A tryptophan in a loop of the target, an ImmA/IrrE family metallo-endopeptidase from Weissella, was the most distinctive residue of this site. A methionine and an isoleucine preceded it, while acidic loops and arginine-bearing helices lay nearby. The binder was an antibody Fv. All structures and binding effects described here were computed, not measured.

Target sequence: MNETLIVGGTPYEVIEVEVIDNDPMIWGQTVYEKHQLLIKQGLDDVRKRQTIIHELLHAIFFESGYAEHEEEMVNRLGITLSAIKLVKENDTPETGMSDSELISFGF

Starting design: VH: EVQLVESGGGLMRPGGSLKLSCAASGFTFSRSEMSWVRQTPEKRLEWVAYISDSGGSTYYADTEKGRFTISRDNAKNTLYLQLSSLKIEDTAMYYCVRIAGFISGAYYWGQGTSVTVSS VL: DIKMTQSPSSMYASLGERVTFTCKASQDIYEGLSWFQQRPGKSPKTLIYRADYLVDGVPSRFSGSGSGQDYSLTISSLEYEDMGVYFCLQGFSRPYTFGGGTKLELK

The two are predicted to dock like this:
């Protein structure tokens, strides 16, 4: 199933492929001119989510005007972003921490 | 198969200069980030330098910053490390390393080339 | 700089034994950890990356685990060719840093 992510008003299609650039060790690739995020088939759910976030960050940088950006920075940001947790101090529904304040990464 | 073959090592005096090369094959070199890693006589592994796929971004370990220069020639599938102002503590086996699977951190190592700095 | 501490520094084990090495980071590295094997007289070879993903062609008796600051490499049943030194590396934050290694010798 292909999903679409709107990045700065531009729709990007998430496409699973068997192999990227004939190299099975490549997990993902952002194709800016086609607005595609290519994801290698067969990744477990955790790795797939991490890979989608990594390629999404490339698209975010590009659509925000940073066409040149470091891969190591994207890798590090993507890893930490994948691990974000919302921890509520009292964890009660009456706290004023509404669902509208949460960031959801439903991949 | 990924192959990385280093060359250019040798015996040097302190203050000397040397250029290491790494011939790459079996993968798309121009799409790969590359690094140099060295192993000291005490067998410690130390990251030396990094270069982006295009060559536009580089990073150096603090201990050698300003003395070493990493570069690449994507037309020749070759990675380089220029060593300058060599010190005795630069004595090591120098490895060419390909970084694959950016979020995964998969690493492919070359055969190594030996650099010895002594008076 | 993130310090990587490996233990033990060396060990002796018999063929067929289960062997575990550990690697501790001075801060959270978000599973940005790789394991390498260096056989006597050879260059390092990657076994595990992203904490628990096995490199293609590496025997299935090798496995990785861990999160946060604490990581392990396990050999489920030791074989003769497993003799050598094992290193960990964090690739989360520059400068990337290695552990001091664990030397494995067969009894």
């Amino acid at each position: 199933m292909n999903e679409t992510l709107i990045v700065g008003g531009t729709p990007y299609e998430v496409i699973e492929v068997e192999v990227i650039d004939n190299d099975p060790m490549i997990w993902g690739q952002t194709v800016y001119e086609k607005h595609q995020l290519l994801i290698k088939q067969g990744l477990d759910d955790v790795r797939k989510r991490q890979t989608i976030i990594h390629e999404l960050l490339h698209a975010i940088f590009f659509e925000s005007g940073y066409a040149e950006h470091e891969e190591e920075m994207v890798n590090r940001l993507g890893i930490t972003l994948s691990a974000i947790k919302l921890v509520k101090e009292n964890d009660t529904p009456e706290t004023g921490m509404s669902d509208s304040e949460l960031i959801s990464f439903g991949f | 198969e990924v192959q990385l073959v280093e060359s250019g090592g040798g015996l040097m005096r302190p203050g000397g200069s040397l250029k290491l090369s790494c011939a790459a094959s079996g993968f798309t070199f121009s799409r790969s980030e590359m690094s140099w890693v060295r192993q000291t006589p005490e067998k410690r592994l130390e990251w030396v330098a990094y270069i982006s796929d295009s060559g536009g971004s580089t990073y150096y370990a603090d201990t050698e910053k300003g003395r070493f220069t990493i570069s690449r020639d994507n037309a020749k599938n070759t990675l380089y490390l220029q060593l300058s102002s060599l010190k005795i503590e630069d004595t090591a086996m120098y490895y060419c390393v390909r970084i694959a699977g950016f979020i995964s951190g998969a690493y492919y190592w070359g055969q190594g080339t030996s650099v010895t700095v002594s008076s | 700089d993130i310090k990587m501490t490996q233990s033990p520094s060396s060990m002796y084990a018999s063929l067929g034994e289960r062997v575990t090495f550990t690697c501790k980071a001075s801060q959270d590295i978000y599973e940005g950890l790789s394991w390498f094997q260096q056989r006597p007289g050879k260059s390092p070879k990657t076994l595990i990356y992203r904490a628990d993903y096995l490199v293609d062609g590496v025997p299935s008796r090798f496995s990785g685990s861990g999160s946060g600051q604490d990581y392990s490499l396990t050999i489920s049943s030791l074989e003769y060719e497993d003799m050598g030194v094992y290193f960990c590396l964090q690739g989360f934050s520059r400068p990337y840093t290695f552990g001091g290694g664990t030397k494995l010798e067969l009894k």

Binder residues are marked HC (heavy chain) or LC (light chain), and unmarked residues belong to the target. Numbering runs sequentially along each chain. Each mutant was made from, and compared with, the best design up to that point, called the working design.

## Mutant 1

HC F102L with LC S93N was predicted to be deleterious. The HC F102 ring in CDR-H3 had rested against H54, and LC S93 in CDR-L3 had hydrogen-bonded to R76. The mutant could not be placed reliably on the target, so its contacts offered no explanation, and the starting design was kept.

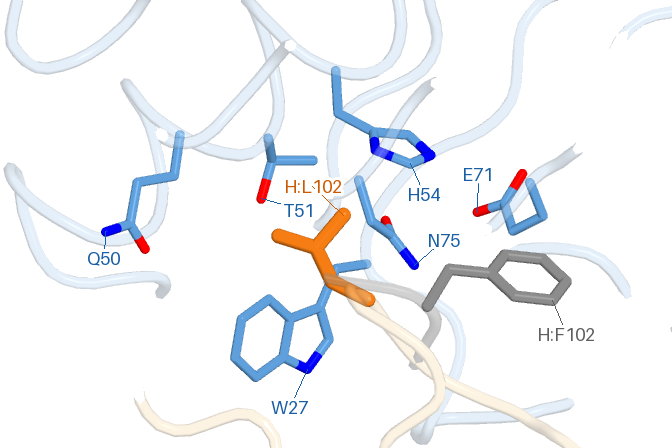
HC F102L near target W27, H54, E71 and N75, with the old side chain gray, the new one orange and target residues blue. These views use one predicted model apiece and draw its polar contacts as dashes; the discussion ignores those that don't recur across predictions.

## Mutant 2

With HC D53Y and LC S93D, computed binding went up. LC D93 turned the hydrogen bond with R76 into a salt bridge, a plausible gain despite the like charge of nearby E72. HC Y53 only grazed A67, where the aspartate had made no steady contact. Both replacements entered the working design.

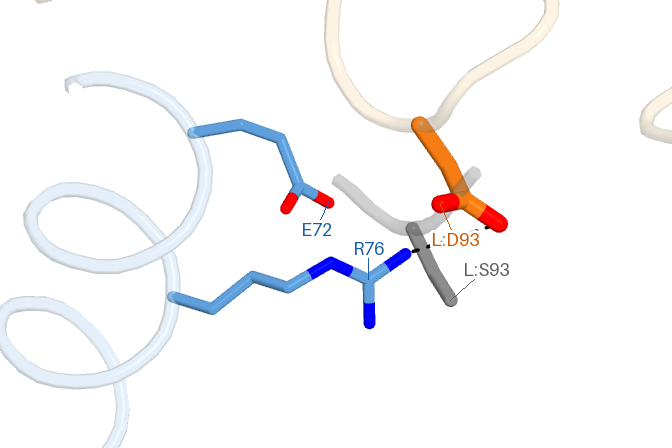
LC S93D with target E72 and R76.

## Mutant 3

HC Y53V was predicted to be neutral and was not adopted. Valine gave up the faint touch on A67, so the ring seemed dispensable. This pointed toward LC D93 as the source of the previous gain, although removing the HC D53 charge might also have helped.

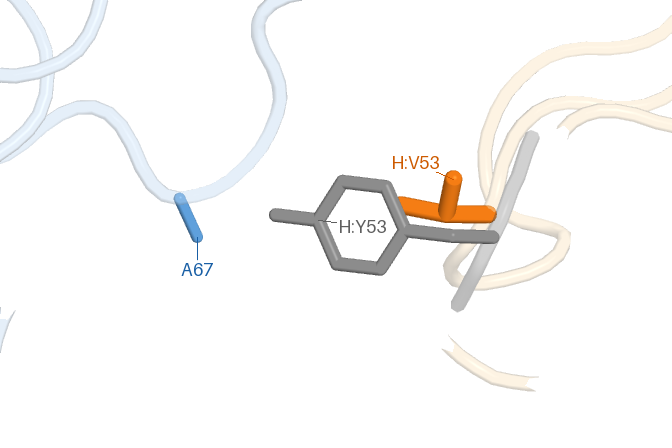
HC Y53V with target A67.

## Mutant 4

Combining HC R31M and HC A106W lowered computed binding. Methionine stayed against Q29 but could reproduce neither the arginine's hydrogen bond to it nor its salt bridge with target E33. HC W106 met M25, as alanine had, while HC Y108 lost its packing against D23 and M25. Lost polar bonds, crowding or both may have been responsible.

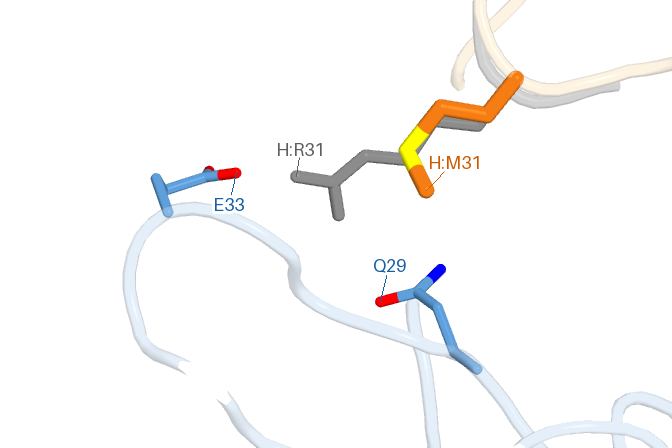
HC R31M with target Q29 and E33.

## Mutant 5

The pair HC I103S and LC R94Y was predicted to be strongly deleterious. HC I103 had leaned on W27, and LC R94 had formed salt bridges with E70 and E72. No dependable model of the complex emerged. A nonpolar contact and a charge suited to the acidic patch had been removed together, so their costs could not be separated.

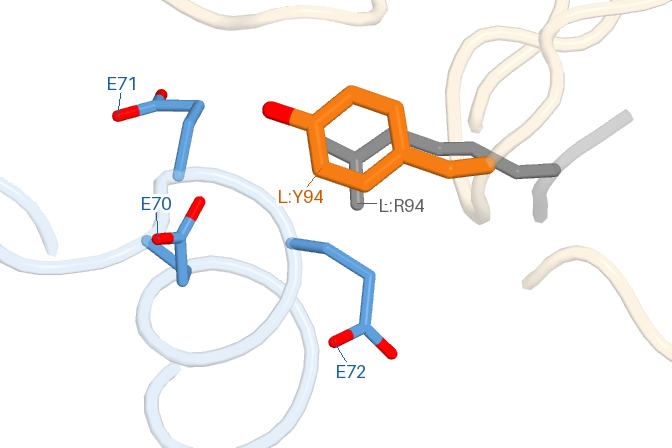
LC R94Y with target E70, E71 and E72.

## Mutant 6

Computed binding went down with HC A100F alone. The ring pressed against D23, M25 and I26, which alanine had only skimmed, but HC F102 lost contact with E71. Bulk here probably shifted CDR-H3, costing more than the added surface returned.

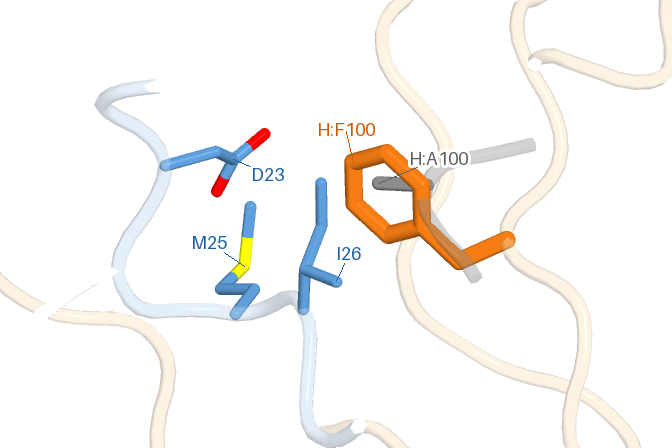
HC A100F with target D23, M25 and I26.

## Mutant 7

HC Y53R and LC Y30D together were neutral in the prediction and were not kept. HC R53 reached E71 and formed a salt bridge. LC D30, however, kept little of the tyrosine's contact with I79, and LC F92 came away from R76 and I79. An electrostatic gain may have offset a loss of packing.

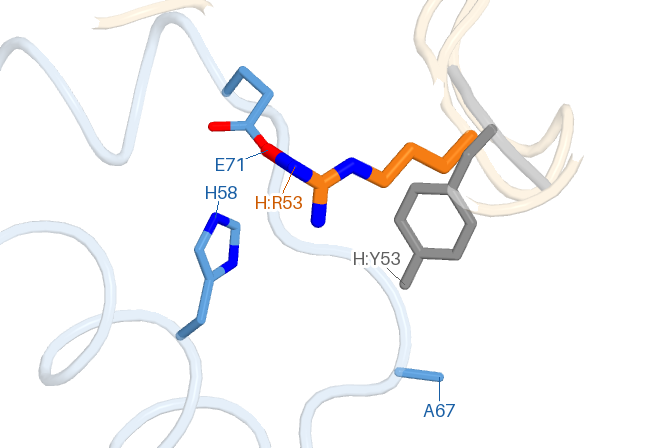
HC Y53R with target H58, A67 and E71.

## Mutant 8

For LC E31Q with LC Y53F, the predicted effect was deleterious. LC F53 still lay against W27 and also met R47, but lacked the hydroxyl that had hydrogen-bonded to D44. LC Q31 remained at the fringe of R47, without the glutamate's complementary charge. Either small polar loss could have mattered.

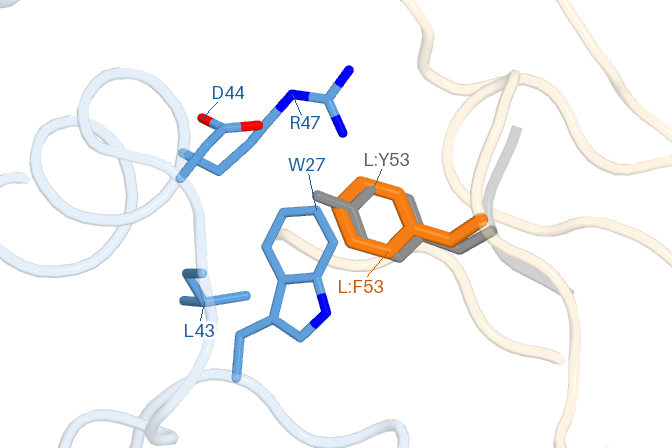
LC Y53F with target W27, L43, D44 and R47.

## Mutant 9

The single replacement HC G101D was predicted to be beneficial. Glycine had scarcely reached I26, whereas aspartate fitted against it and hydrogen-bonded to the W27 backbone. A carboxylate is a good acceptor for a main-chain NH, and replacing glycine may also have steadied CDR-H3. Although HC F102 lost its contact with N75 and LC D93 its packing against R76, this became the working design.

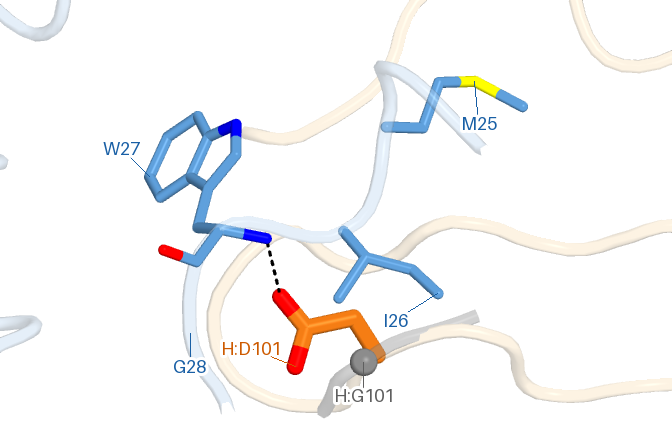
HC G101D with target M25, I26, W27 and G28.

## Mutant 10

Computed binding fell sharply with HC S54N and HC S104L. Both serines had made hydrogen bonds: HC S54 to E68, and HC S104 to the M25 backbone while nestling against W27. Leucine is bulkier and cannot make such a side-chain bond, but the mutant's placement was too uncertain to show what had happened.

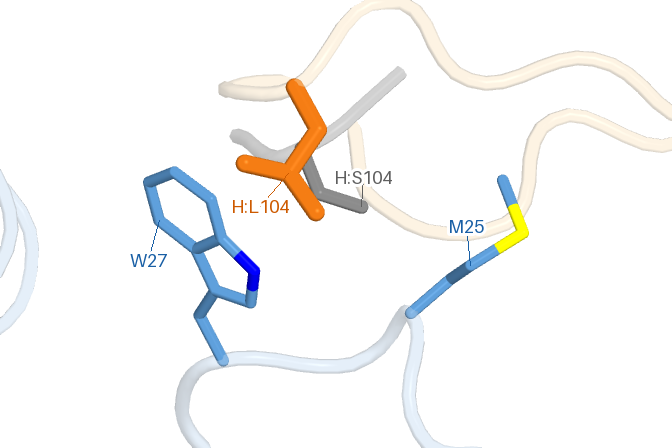
HC S104L with target M25 and W27.

## Mutant 11

HC R98G with LC Y30R carried a large predicted penalty. Glycine abolished the salt bridge to D23. LC R30 merely brushed I79 and T80, and LC F92 also lost I79. Because the other replacement of LC Y30 had loosened this patch within a neutral mutant, the missing salt bridge was the likelier main cause.

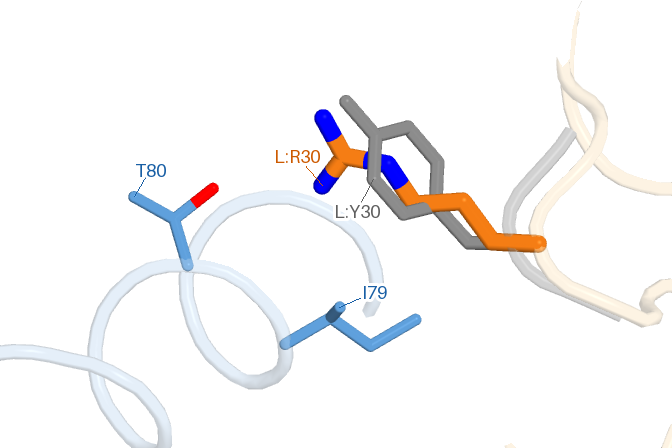
LC Y30R with target I79 and T80.

## Mutant 12

Two smaller side chains, HC S104A and LC F92T, were jointly predicted to be deleterious. Alanine preserved the W27 contact but not the hydrogen bond to the M25 backbone. Threonine hardly reached R76 and I79, which the phenyl ring had covered. A new bond from HC D101 to the G28 backbone apparently did not compensate.

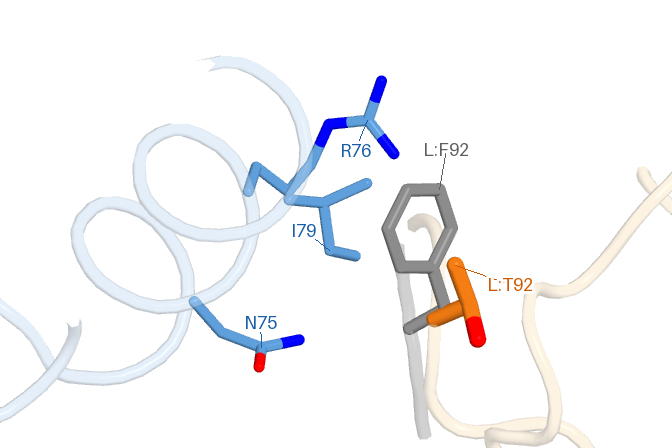
LC F92T with target N75, R76 and I79.

## Mutant 13

When HC S104L was paired with LC Y49M, computed binding dropped steeply. HC L104 made no lasting contact, and LC M49, a framework residue, kept M25 but lost W27. HC D101 let go of I26 and W27, and HC I103 of W27 as well. Despite new polar contacts elsewhere, the grip on the tryptophan loop had loosened, perhaps because leucine did not fit the serine's space.

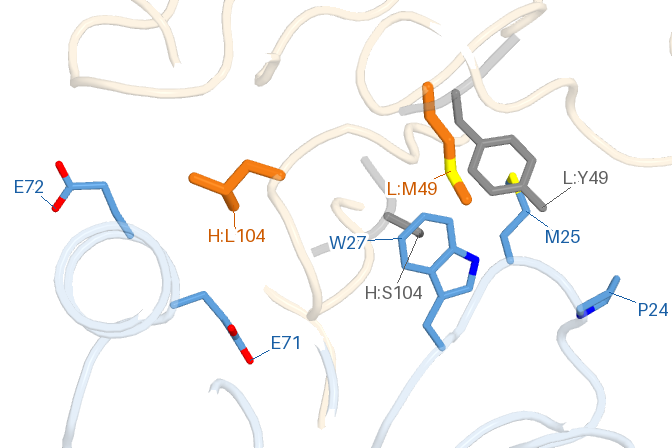
LC Y49M and HC S104L with target P24, M25, W27, E71 and E72.

## Mutant 14

HC G56Y plus HC D101Q was predicted to be deleterious. Tyrosine settled against E68, which glycine had only approached. Glutamine retained the I26 contact and hydrogen-bonded to the backbone of both W27 and G28. These seemingly favorable contacts did not explain the decline.

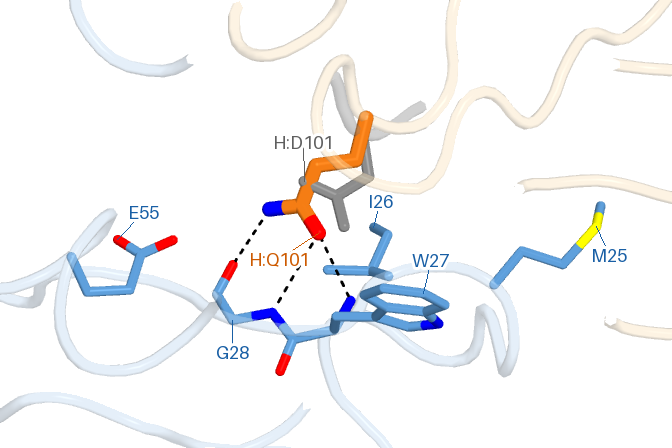
HC D101Q with target M25, I26, W27, G28 and E55.

## Mutant 15

Computed binding went far down with HC R98D and LC V55I. Isoleucine touched M25 just as valine had. Aspartate could not pair with the acidic D23, and the contacts of HC Y108 with D23 and LC E31 with R47 also disappeared. Together with mutant 11, this suggested that the arginine was an important anchor.

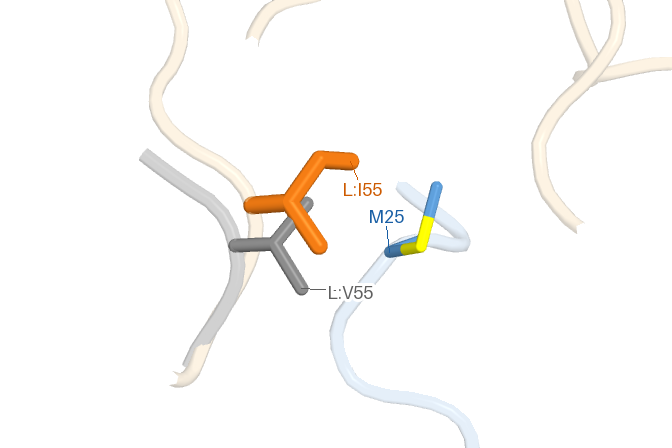
LC V55I with target M25.

## Mutant 16

HC I99R with HC I103L was predicted to be beneficial. HC residue 99 had no stable target contact before or after. Leucine kept T51 and H54 but gave up the isoleucine's contacts with W27 and Q50, while HC D101 now packed against W27 and HC F102 regained N75. CDR-H3 may have seated better, though neither replacement could be credited alone. Both were carried forward.

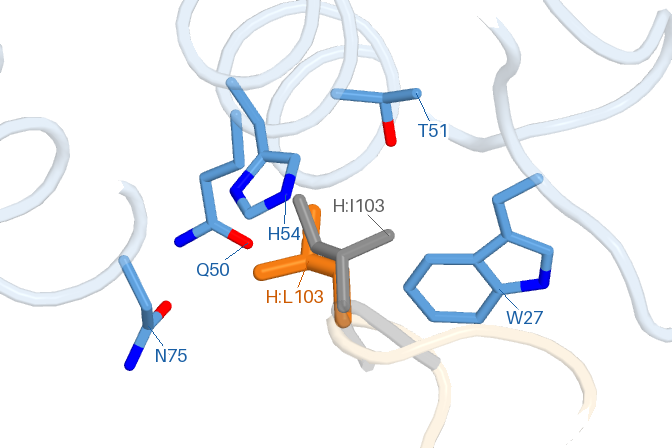
HC I103L with target W27, Q50, T51, H54 and N75.

## Mutant 17

The combination of HC S54N and HC L103S was strongly deleterious in the prediction. Asparagine formed a hydrogen bond to E68, but HC S103 left T51 and H54 and only just reached N75. LC E31 and LC R50 also lost contacts with R47. As in mutant 5, serine seemed too small and polar here, although HC S54N had likewise appeared in an earlier steep predicted loss.

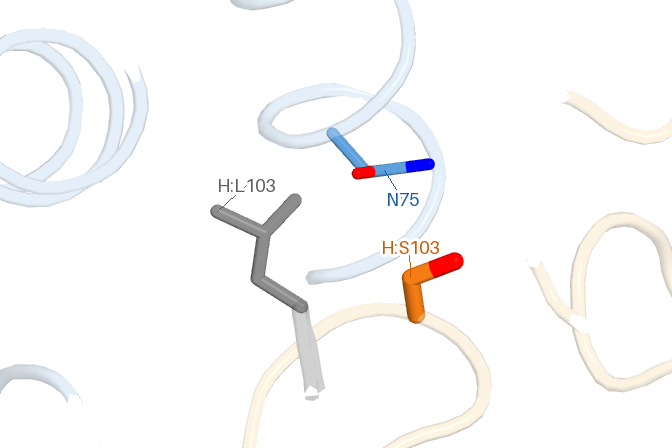
HC L103S with target N75, the old binder superimposed on the new pose.

## Mutant 18

With HC Y108V and LC D93P, computed binding went down. Valine lost the tyrosine's hydrogen bond to D23 and most of its packing against D23 and M25. Proline gave up the R76 salt bridge, and HC D101 lost its bond to the W27 backbone. Both replacements removed well-matched polar partners, so either could have contributed.

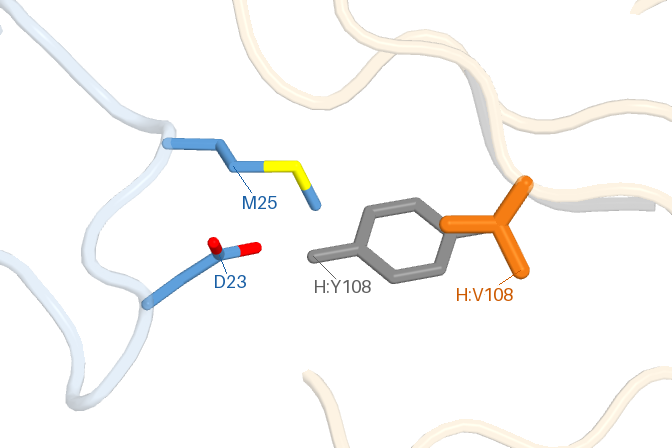
HC Y108V with target D23 and M25.

## The final design

Mutant 16 was the best overall, with a confidently modelled interface and predicted binding far above that of the start. It carried HC D53Y, HC I99R, HC G101D, HC I103L and LC S93D.

Final design: VH: EVQLVESGGGLMRPGGSLKLSCAASGFTFSRSEMSWVRQTPEKRLEWVAYISYSGGSTYYADTEKGRFTISRDNAKNTLYLQLSSLKIEDTAMYYCVRRADFLSGAYYWGQGTSVTVSS VL: DIKMTQSPSSMYASLGERVTFTCKASQDIYEGLSWFQQRPGKSPKTLIYRADYLVDGVPSRFSGSGSGQDYSLTISSLEYEDMGVYFCLQGFDRPYTFGGGTKLELK

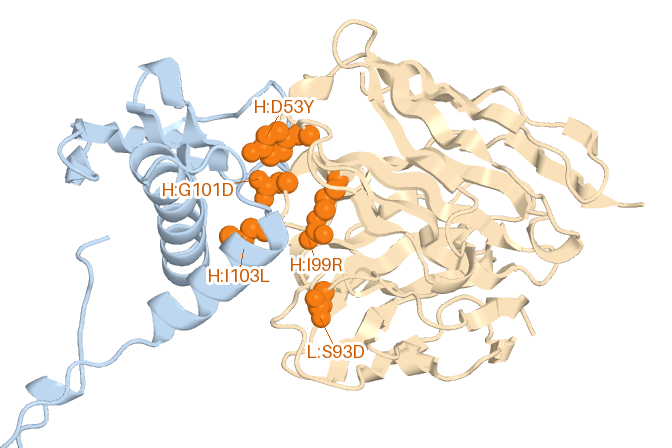
The whole final complex, with the target pale blue, the binder pale orange and side chains that differ from the start as orange spheres.

## What the target asked of a binder

The predictions favored a close fit around the loop from D23 to W27. That meant a small side chain at HC 100, aspartate at HC 101 and serine at HC 104 to bond with the target backbone, and tyrosines at HC 108, LC 49 and LC 53 to flank M25 and W27. On the helices, they favored leucine at HC 103 against T51 and H54, phenylalanine at HC 102 by N75, and phenylalanine at LC 92 over R76 and I79.

They also favored complementary charges: arginine at HC 98 for D23, arginine at LC 94 for E70 and E72, and aspartate at LC 93 for R76. HC 53 tolerated varied side chains.

The predictions argued against bulk at HC 100 or HC 104, serine at HC 103, and stripping out the salt bridges or tyrosine hydrogen bonds. Added contact alone did not ensure better computed binding. Most of these preferences were inferred from paired replacements, and only those at HC 100 and HC 101, along with the tolerance at HC 53, were seen in single mutants.